Scientist: The target is a CD-NTase-associated protein 15 domain-containing protein from Alphaproteobacteria.

Target sequence: MDAGETFEAGRLVVRWASSLSLAAVVLLYAGWRWLPMLQSMIFPYLGGCWQGEVRYVDKNQNPCAKPVTMEAKHTLFGIKFLLDSDESTSATLAVHAEKDPDFDRYRLFYVYLNRRKEGVVGGGEAYRGLAVVRWADAPQPSLEGDYFTDTHRDGTLHLRRVEKTPFWKLWR

Starting minibinder: SEERFLKGVLEIFEALKKGEGMAELVEIAKRNGFSPKEMKLIEKFVLALYSPEERKEKEKELEKLL

Predicted starting complex, target first:
């Protein structure tokens, strides 16, 4: 066997091994993202658009609710949440996700930075918060839990995943 | 200061991953120099880790640690 044949065979093996490794990573991610069984074994896919409300008690002891939307990005490298409301936006600084010891529940702990929008009272003001939310799949995917801020504005968060629109509605 | 707080919170998240108890979480916050506002935030966060039935007892334990 001459050196040229050995070199070509070695190059081909390295090329195919790298391609197979990349393909395996892609297939593993795709499998987890789209298969409920893998999600229940590892962790649910949280990516997409979520809608709901935050609920709190104002200074007059009246229950209040404000609509919010959340865009979640969930990759193999982590989770990011971007919450938006008419008065403020928030983005996660760090997220920790875990399966609850009860095996039927998943929860997330995250720290976030909230910034009030320009044009509202206190516009441009930023403050920090922590949240504990729990994920449930039935009857619909939901995230519900408690949030706390360093300005003592605490409350509960209630989100449902935006229902998947048919493929033909997504081309916009 | 913001980096200090984030570092402390990340240590708390690591402790939660290990299954550490309330005392360790409070100790992490103290050694990272959390301000009174930040300590109050952590207290509320730690209590939210427990079911509503458990929170009364856990609140008493938390007060002893502070």
């Amino acid at each position: 066997m001459d050196a040229g044949e050995t070199f070509e065979a070695g190059r081909l093996v390295v090329r195919w091994a790298s391609s197979l490794s990349l393909a395996a990573v892609v297939l593993l991610y795709a499998g987890w993202r789209w298969l409920p069984m893998l999600q229940s074994m590892i962790f649910p896919y949280l990516g997409g658009c979520w809608q709901g409300e935050v609920r709190y008690v104002d200074k007059n002891q009246n229950p209040c609710a404000k609509p919010v939307t959340m865009e979640a990005k969930h990759t193999l490298f982590g989770i990011k949440f971007l919450l938006d409301s008419d008065e403020s936006t928030s983005a996660t600084l760090a997220v920790h996700a875990e399966k609850d010891p009860d095996f039927d529940r998943y929860r997330l702990f995250y720290v976030y930075l909230n910034r009030r929008k320009e044009g509202v009272v206190g516009g441009g003001e930023a403050y920090r918060g922590l949240a504990v939310v729990r994920w449930a799949d039935a009857p619909q995917p939901s995230l519900e839990g408690d949030y706390f801020t360093d300005t003592h504005r605490d409350g509960t968060l209630h989100l449902r995943r935006v229902e998947k629109t048919p493929f033909w509605k997504l081309w916009r | 200061s913001e980096e200090r707080f984030l570092k402390g919170v990340l240590e708390i998240f690591e402790a939660l991953k290990k299954g550490e108890g309330m005392a360790e979480l409070v100790e992490i916050a103290k050694r990272n120099g959390f301000s009174p506002k930040e300590m109050k935030l952590i207290e509320k966060f730690v209590l939210a880790l427990y079911s509503p039935e458990e929170r009364k007892e856990k609140e008493k334990e938390l007060e002893k640690l502070l």

Colleague: All structures and outcomes here are computed rather than measured, with each mutation judged from a predicted interface.

Scientist: What does V9A do in the binder?

Colleague: It ranks worse, so the starting design remains the incumbent. V9, in helix 1, rests against V111 and L130 on the target's strands. With alanine, the binder has no reliable predicted placement. A lone methyl group is probably too short to fill that hydrophobic space.

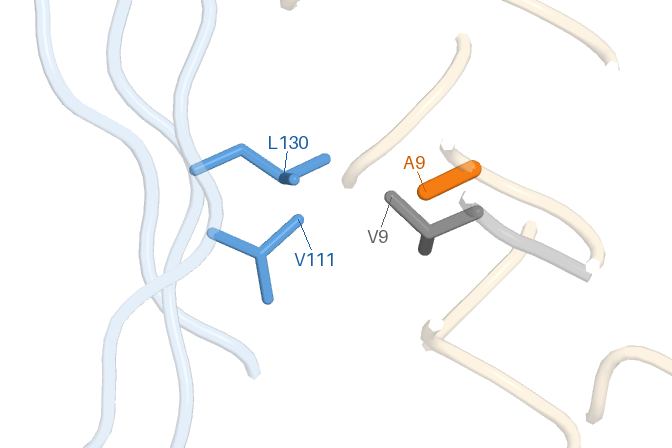
Binder mutation V9A beside target V111 and L130, with the old side chain gray, the new one orange and target residues blue. In every panel, a dashed line is a polar contact in that particular model; some don't hold up in repeat predictions, and the text doesn't count them.

Scientist: What about F5W with L41M?

Colleague: The modelled interface improves greatly, and this variant becomes the incumbent. In helix 1, F5 lies against target R128, while the larger tryptophan also reaches V111. In helix 3, methionine keeps leucine's contacts with target L130, F148 and T149 and adds G129 and D150. Elsewhere, binder L6 gains target V111, F45 gains F148, and F13 trades H96 for L130. A broader ring and a longer, flexible chain plausibly cover the strands better, though their contributions can't be separated.

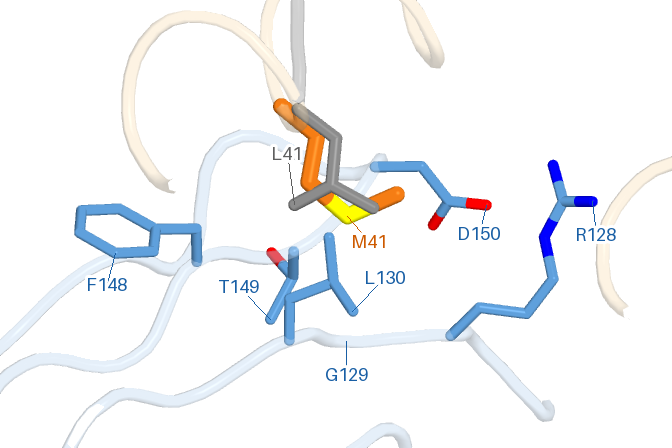
Binder mutation L41M with target R128, G129, L130, F148, T149 and D150.

Scientist: And K17E, E38K and E54Y together?

Colleague: That variant ranks far worse and is dropped. In the incumbent, K17 in helix 1 touches target H96, E38 in helix 3 forms a salt bridge with target R128, and E54 in helix 4 sits near the similarly charged target D102. The variant has no dependable pose. Turning the attraction to R128 into repulsion is a plausible cause, but no mutation is isolated.

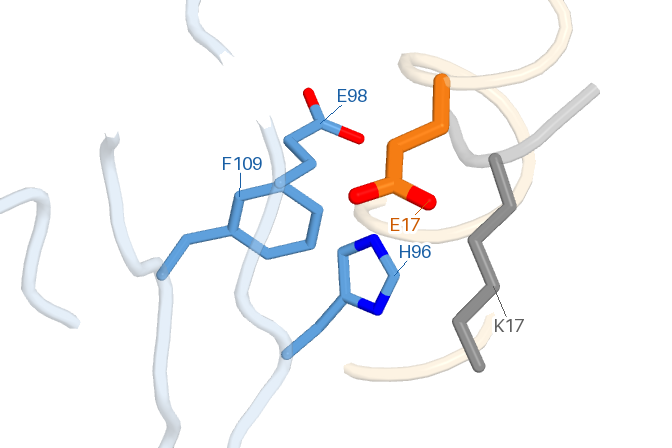
Binder mutation K17E near target H96, E98 and F109, with the variant laid onto the earlier design's pose.

Scientist: How do F13Y, L16F and A48Q fare?

Colleague: The modelled interface deteriorates sharply, and the incumbent stays. Binder F13, in helix 1, nestles among target A94, F109, Y110, V111 and L130, while its neighbor L16 meets F109. In helix 3, A48 sits against target F148 and hydrogen-bonds through the backbone to R134. Every replacement is larger, and two add polar groups, so crowding could explain why the placement becomes uncertain.

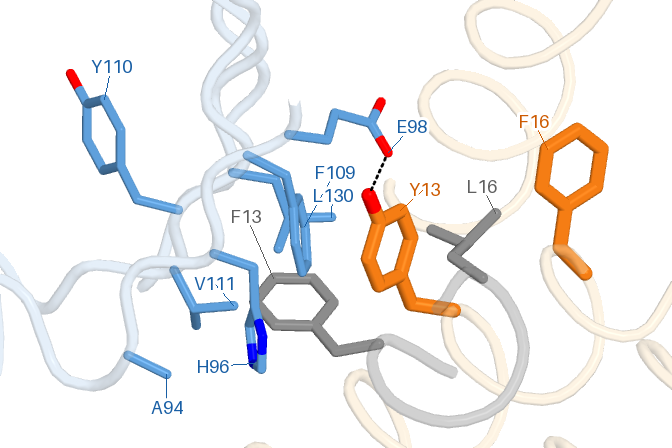
Binder mutations F13Y and L16F with target A94, H96, E98, F109, Y110, V111 and L130.

Scientist: What happens with E2R and K37R?

Colleague: They rank far worse and aren't kept. Binder E2, in helix 1, has a salt bridge to target R128, whereas arginine lies against L93 instead. K37, in helix 3, touches target D150 in a loop; arginine adds a hydrogen bond to that residue's backbone and a contact with H152. Binder F13 regains target H96 but loses L130, and L6 loses V111. The lost salt bridge and hydrophobic contacts may outweigh the gains.

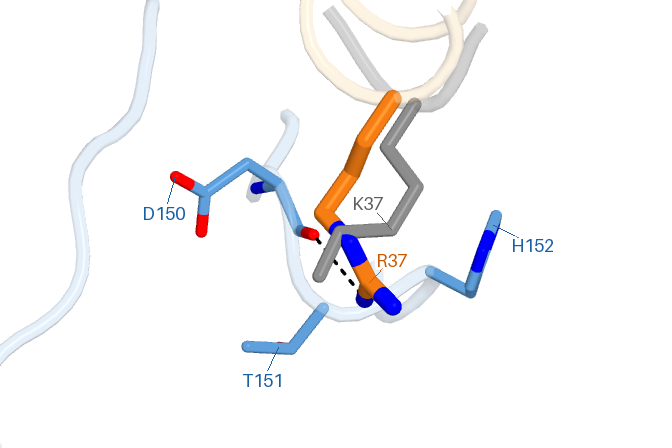
Binder mutation K37R with target D150, T151 and H152.

Scientist: How about L49R with Y50F?

Colleague: The modelled interface deteriorates, so the incumbent holds. At position 49 in helix 3, the backbone hydrogen bond to target R107 survives, but arginine contacts F109 in place of V132. Binder Y50, in a loop, only grazes target D102, and phenylalanine has no consistent partner. Binder F13 and L16 gain target V95 and H96 respectively, while L6 loses V111, F13 loses L130 and K37 loses D150. A positive charge may suit this spot near the target's arginines poorly, though Y50F could contribute too.

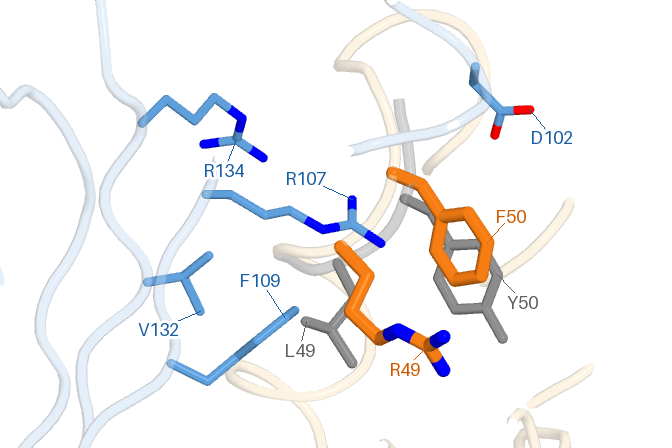
Binder mutations L49R and Y50F with target D102, R107, F109, V132 and R134.

Scientist: What does F45I do alone?

Colleague: It ranks far worse and is discarded. From helix 3, F45 spans target F109, L130, A131, V132 and F148. With isoleucine, the prediction finds no convincing arrangement. Being hydrophobic appears insufficient here, probably because a shorter, branched chain can't cover what the flat ring does.

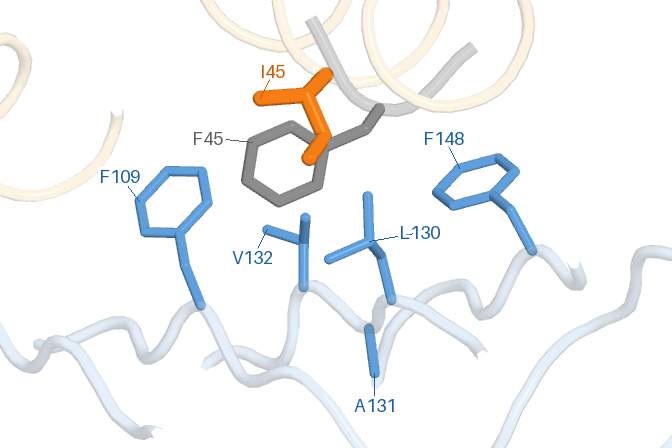
Binder mutation F45I with target F109, L130, A131, V132 and F148.

Scientist: And the combination of W5E, K17N and E38Y?

Colleague: The modelled interface deteriorates severely, leaving the incumbent in place. Binder W5 covers target V111 and R128, K17 touches H96, and E38 pairs with R128. The variant's pose is unreliable. Glutamate could in principle pair with R128, but it lacks tryptophan's hydrophobic face, and tyrosine can't form a salt bridge. Either loss might matter, and the effect of K17N is unknown.

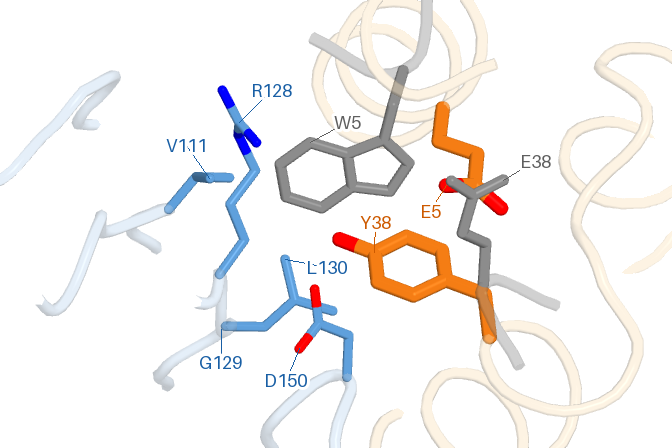
Binder mutations E38Y and W5E with target V111, R128, G129, L130 and D150.

Scientist: What comes of L6V, F13K and A48L?

Colleague: This variant ranks far worse, so it goes no further. Binder L6, in helix 1, reaches target L93 and V111, F13 occupies the patch around target F109, and A48 fits against F148. No trustworthy pose emerges. Lysine would put a charge on a largely hydrophobic surface, while valine shortens one contact and leucine may crowd another. Any of these could be responsible.

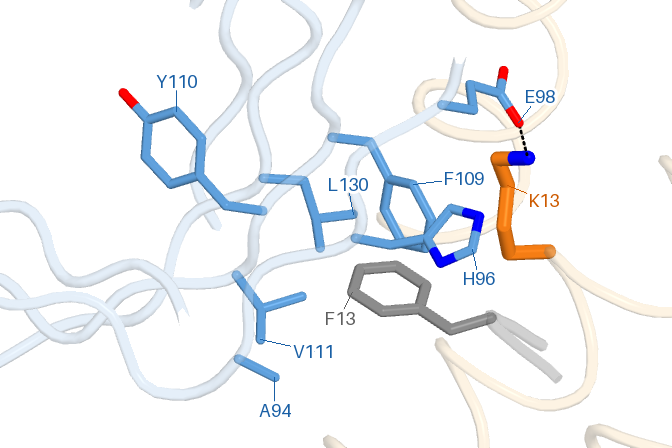
Binder mutation F13K with target A94, H96, E98, F109, Y110, V111 and L130.

Scientist: What about V9M plus F45V?

Colleague: The modelled interface deteriorates a great deal, and neither is kept. Binder V9 and F45 both meet target L130 in the incumbent, and the variant can't be placed with confidence. Valine at 45 removes the ring, as isoleucine does, which may be explanation enough. That leaves methionine at 9 unresolved.

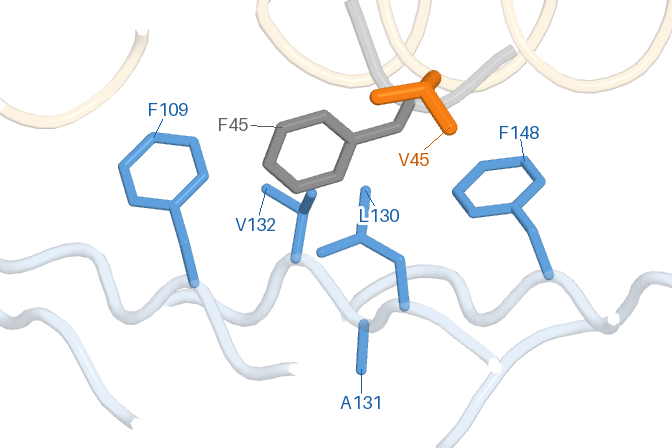
Binder mutation F45V with target F109, L130, A131, V132 and F148.

Scientist: How does F13W do with L16S?

Colleague: Far worse than the incumbent, which stays. Binder F13 and L16 share target F109, and with both changed the pose is uncertain. Tryptophan may be too bulky for that space, and small, polar serine can't offer leucine's hydrophobic contact, but the pair doesn't reveal which matters more.

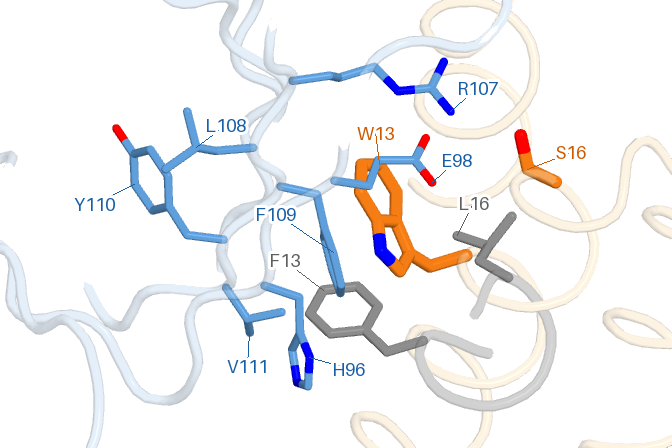
Binder mutations F13W and L16S with target H96, E98, R107, L108, F109, Y110 and V111.

Scientist: And S51D, P52V and E54Q?

Colleague: They rank far worse and are set aside. Binder S51, in the loop before helix 4, touches target F103. Within that helix, P52 has no lasting target contact and E54 lies near target D102. The variant lacks a credible pose, and these sparse contacts don't explain why.

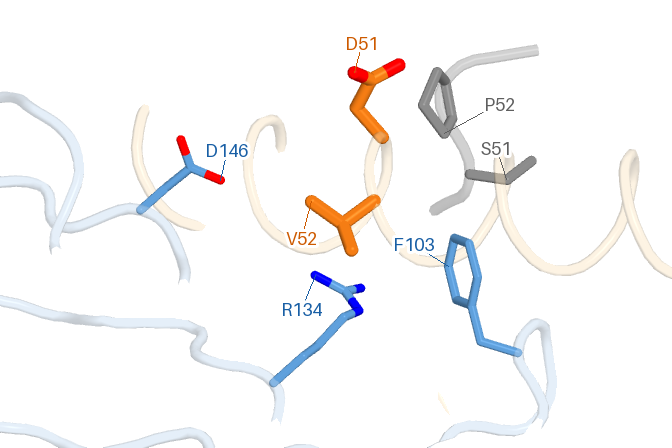
Binder mutations P52V and S51D with target F103, R134 and D146, the variant laid onto the earlier design's pose.

Scientist: What is the effect of I42L?

Colleague: The ranking is essentially unchanged, and the incumbent remains. I42, in helix 3, leans on target L130, which leucine merely brushes. Binder F45 also loses target V132. Close contact from position 42 seems to matter little.

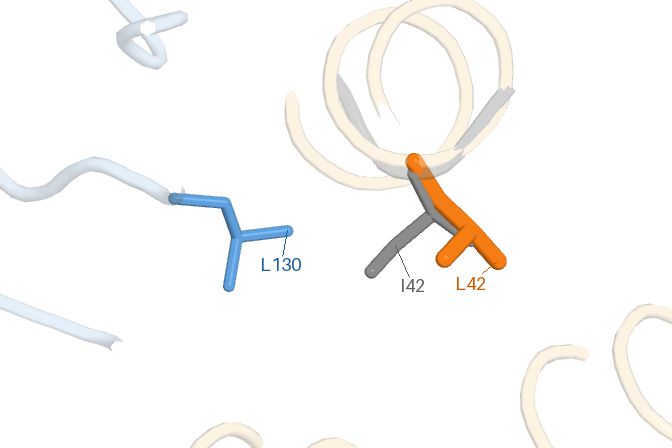
Binder mutation I42L beside target L130.

Scientist: What does L49V do?

Colleague: The modelled interface improves, making this the new incumbent. Valine keeps the contact with target V132 and adds F109, while the backbone hydrogen bond moves from target R107 to R134. Binder W5 gains target L130, and F13 gains H96. The compact hydrophobic side chain may let the helices settle more snugly onto the strands.

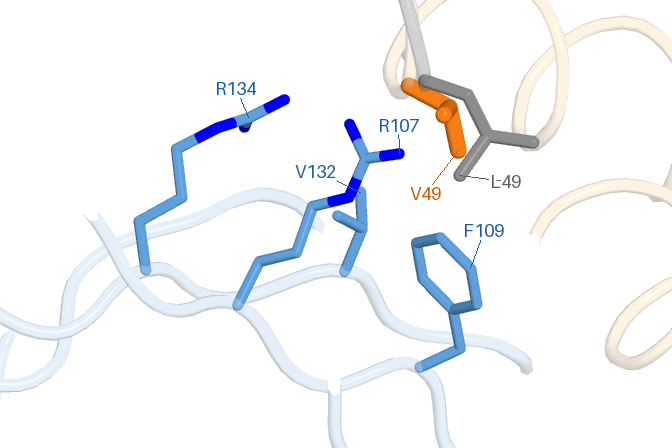
Binder mutation L49V with target R107, F109, V132 and R134.

Scientist: How about W5F, F13I and K44E?

Colleague: That combination ranks far worse and isn't carried forward. Binder W5 now covers target V111, R128 and L130, and F13 reaches from H96 across F109 to L130. K44, in helix 3, lies along target F148 and forms a salt bridge with D154. The variant has no settled pose. It shrinks one ring, removes another and brings a negative charge toward D154, all plausible costs.

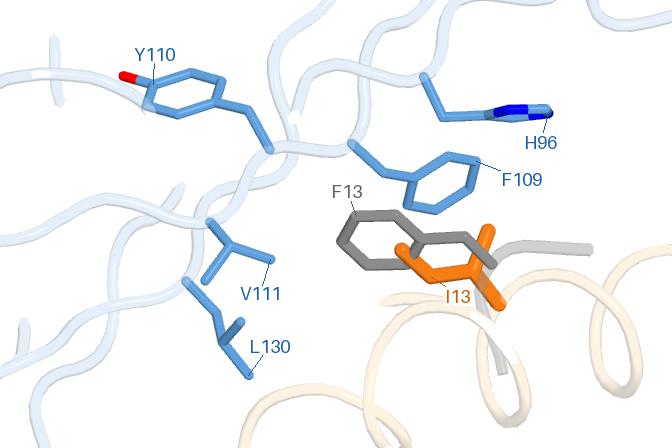
Binder mutation F13I with target H96, F109, Y110, V111 and L130.

Scientist: And K17E with I42A and S51P?

Colleague: This variant ranks better and takes over as the incumbent. Where binder K17 simply touches target H96, glutamate hydrogen-bonds to it and also contacts target E98, despite their like charges. Alanine at 42 only skims target L130, and position 51 has no consistent target contact before or after. The hydrogen bond may help, and proline may stiffen the loop, but neither is isolated. K17E also appears in the much poorer variant with E38K and E54Y, so its companions evidently matter.

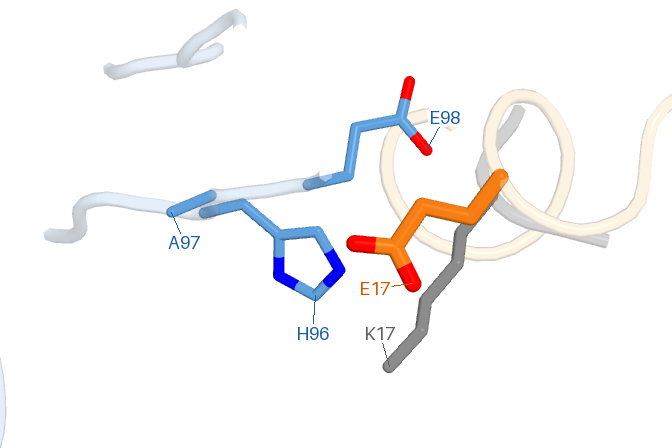
Binder mutation K17E with target H96, A97 and E98.

Scientist: Which design is best overall?

Colleague: That one, carrying F5W, K17E, L41M, I42A, L49V and S51P. It ranks far better than the start, with a confidently predicted interface.

Final sequence: SEERWLKGVLEIFEALEKGEGMAELVEIAKRNGFSPKEMKMAEKFVLAVYPPEERKEKEKELEKLL

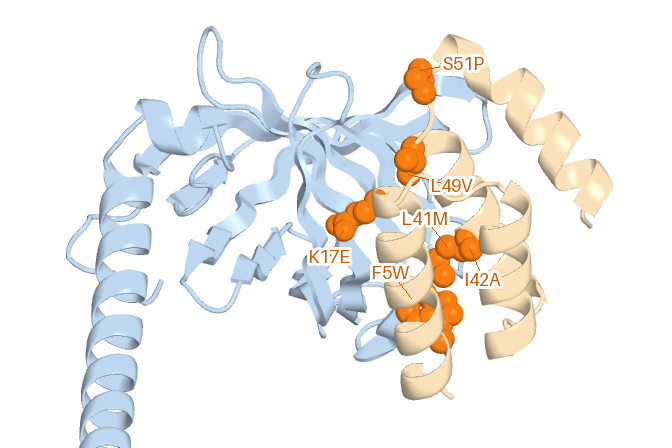
The final complex, with the target pale blue, the binder pale orange and side chains that differ from the start as orange spheres.

Scientist: So what does this target want from a binder?

Colleague: The predictions favor well-fitted hydrophobic side chains from helices 1 and 3 across the target's F109, V111, L130, V132 and F148. Single mutations give the clearest evidence: binder position 45 prefers phenylalanine to isoleucine, 9 prefers valine to alanine, and 49 prefers valine to leucine. Combined mutations support W5 and M41 as a pair, and suggest keeping F13, L16 and a small A48. Position 42 is more tolerant.

Around that core, the favored design has binder E38 pairing with target R128, K44 with D154, and E17 hydrogen-bonding to H96. The predictions argue against removing the ring at 45 and, less directly, against replacing F13, enlarging A48 or reversing the charges at binder positions 2, 38 and 44.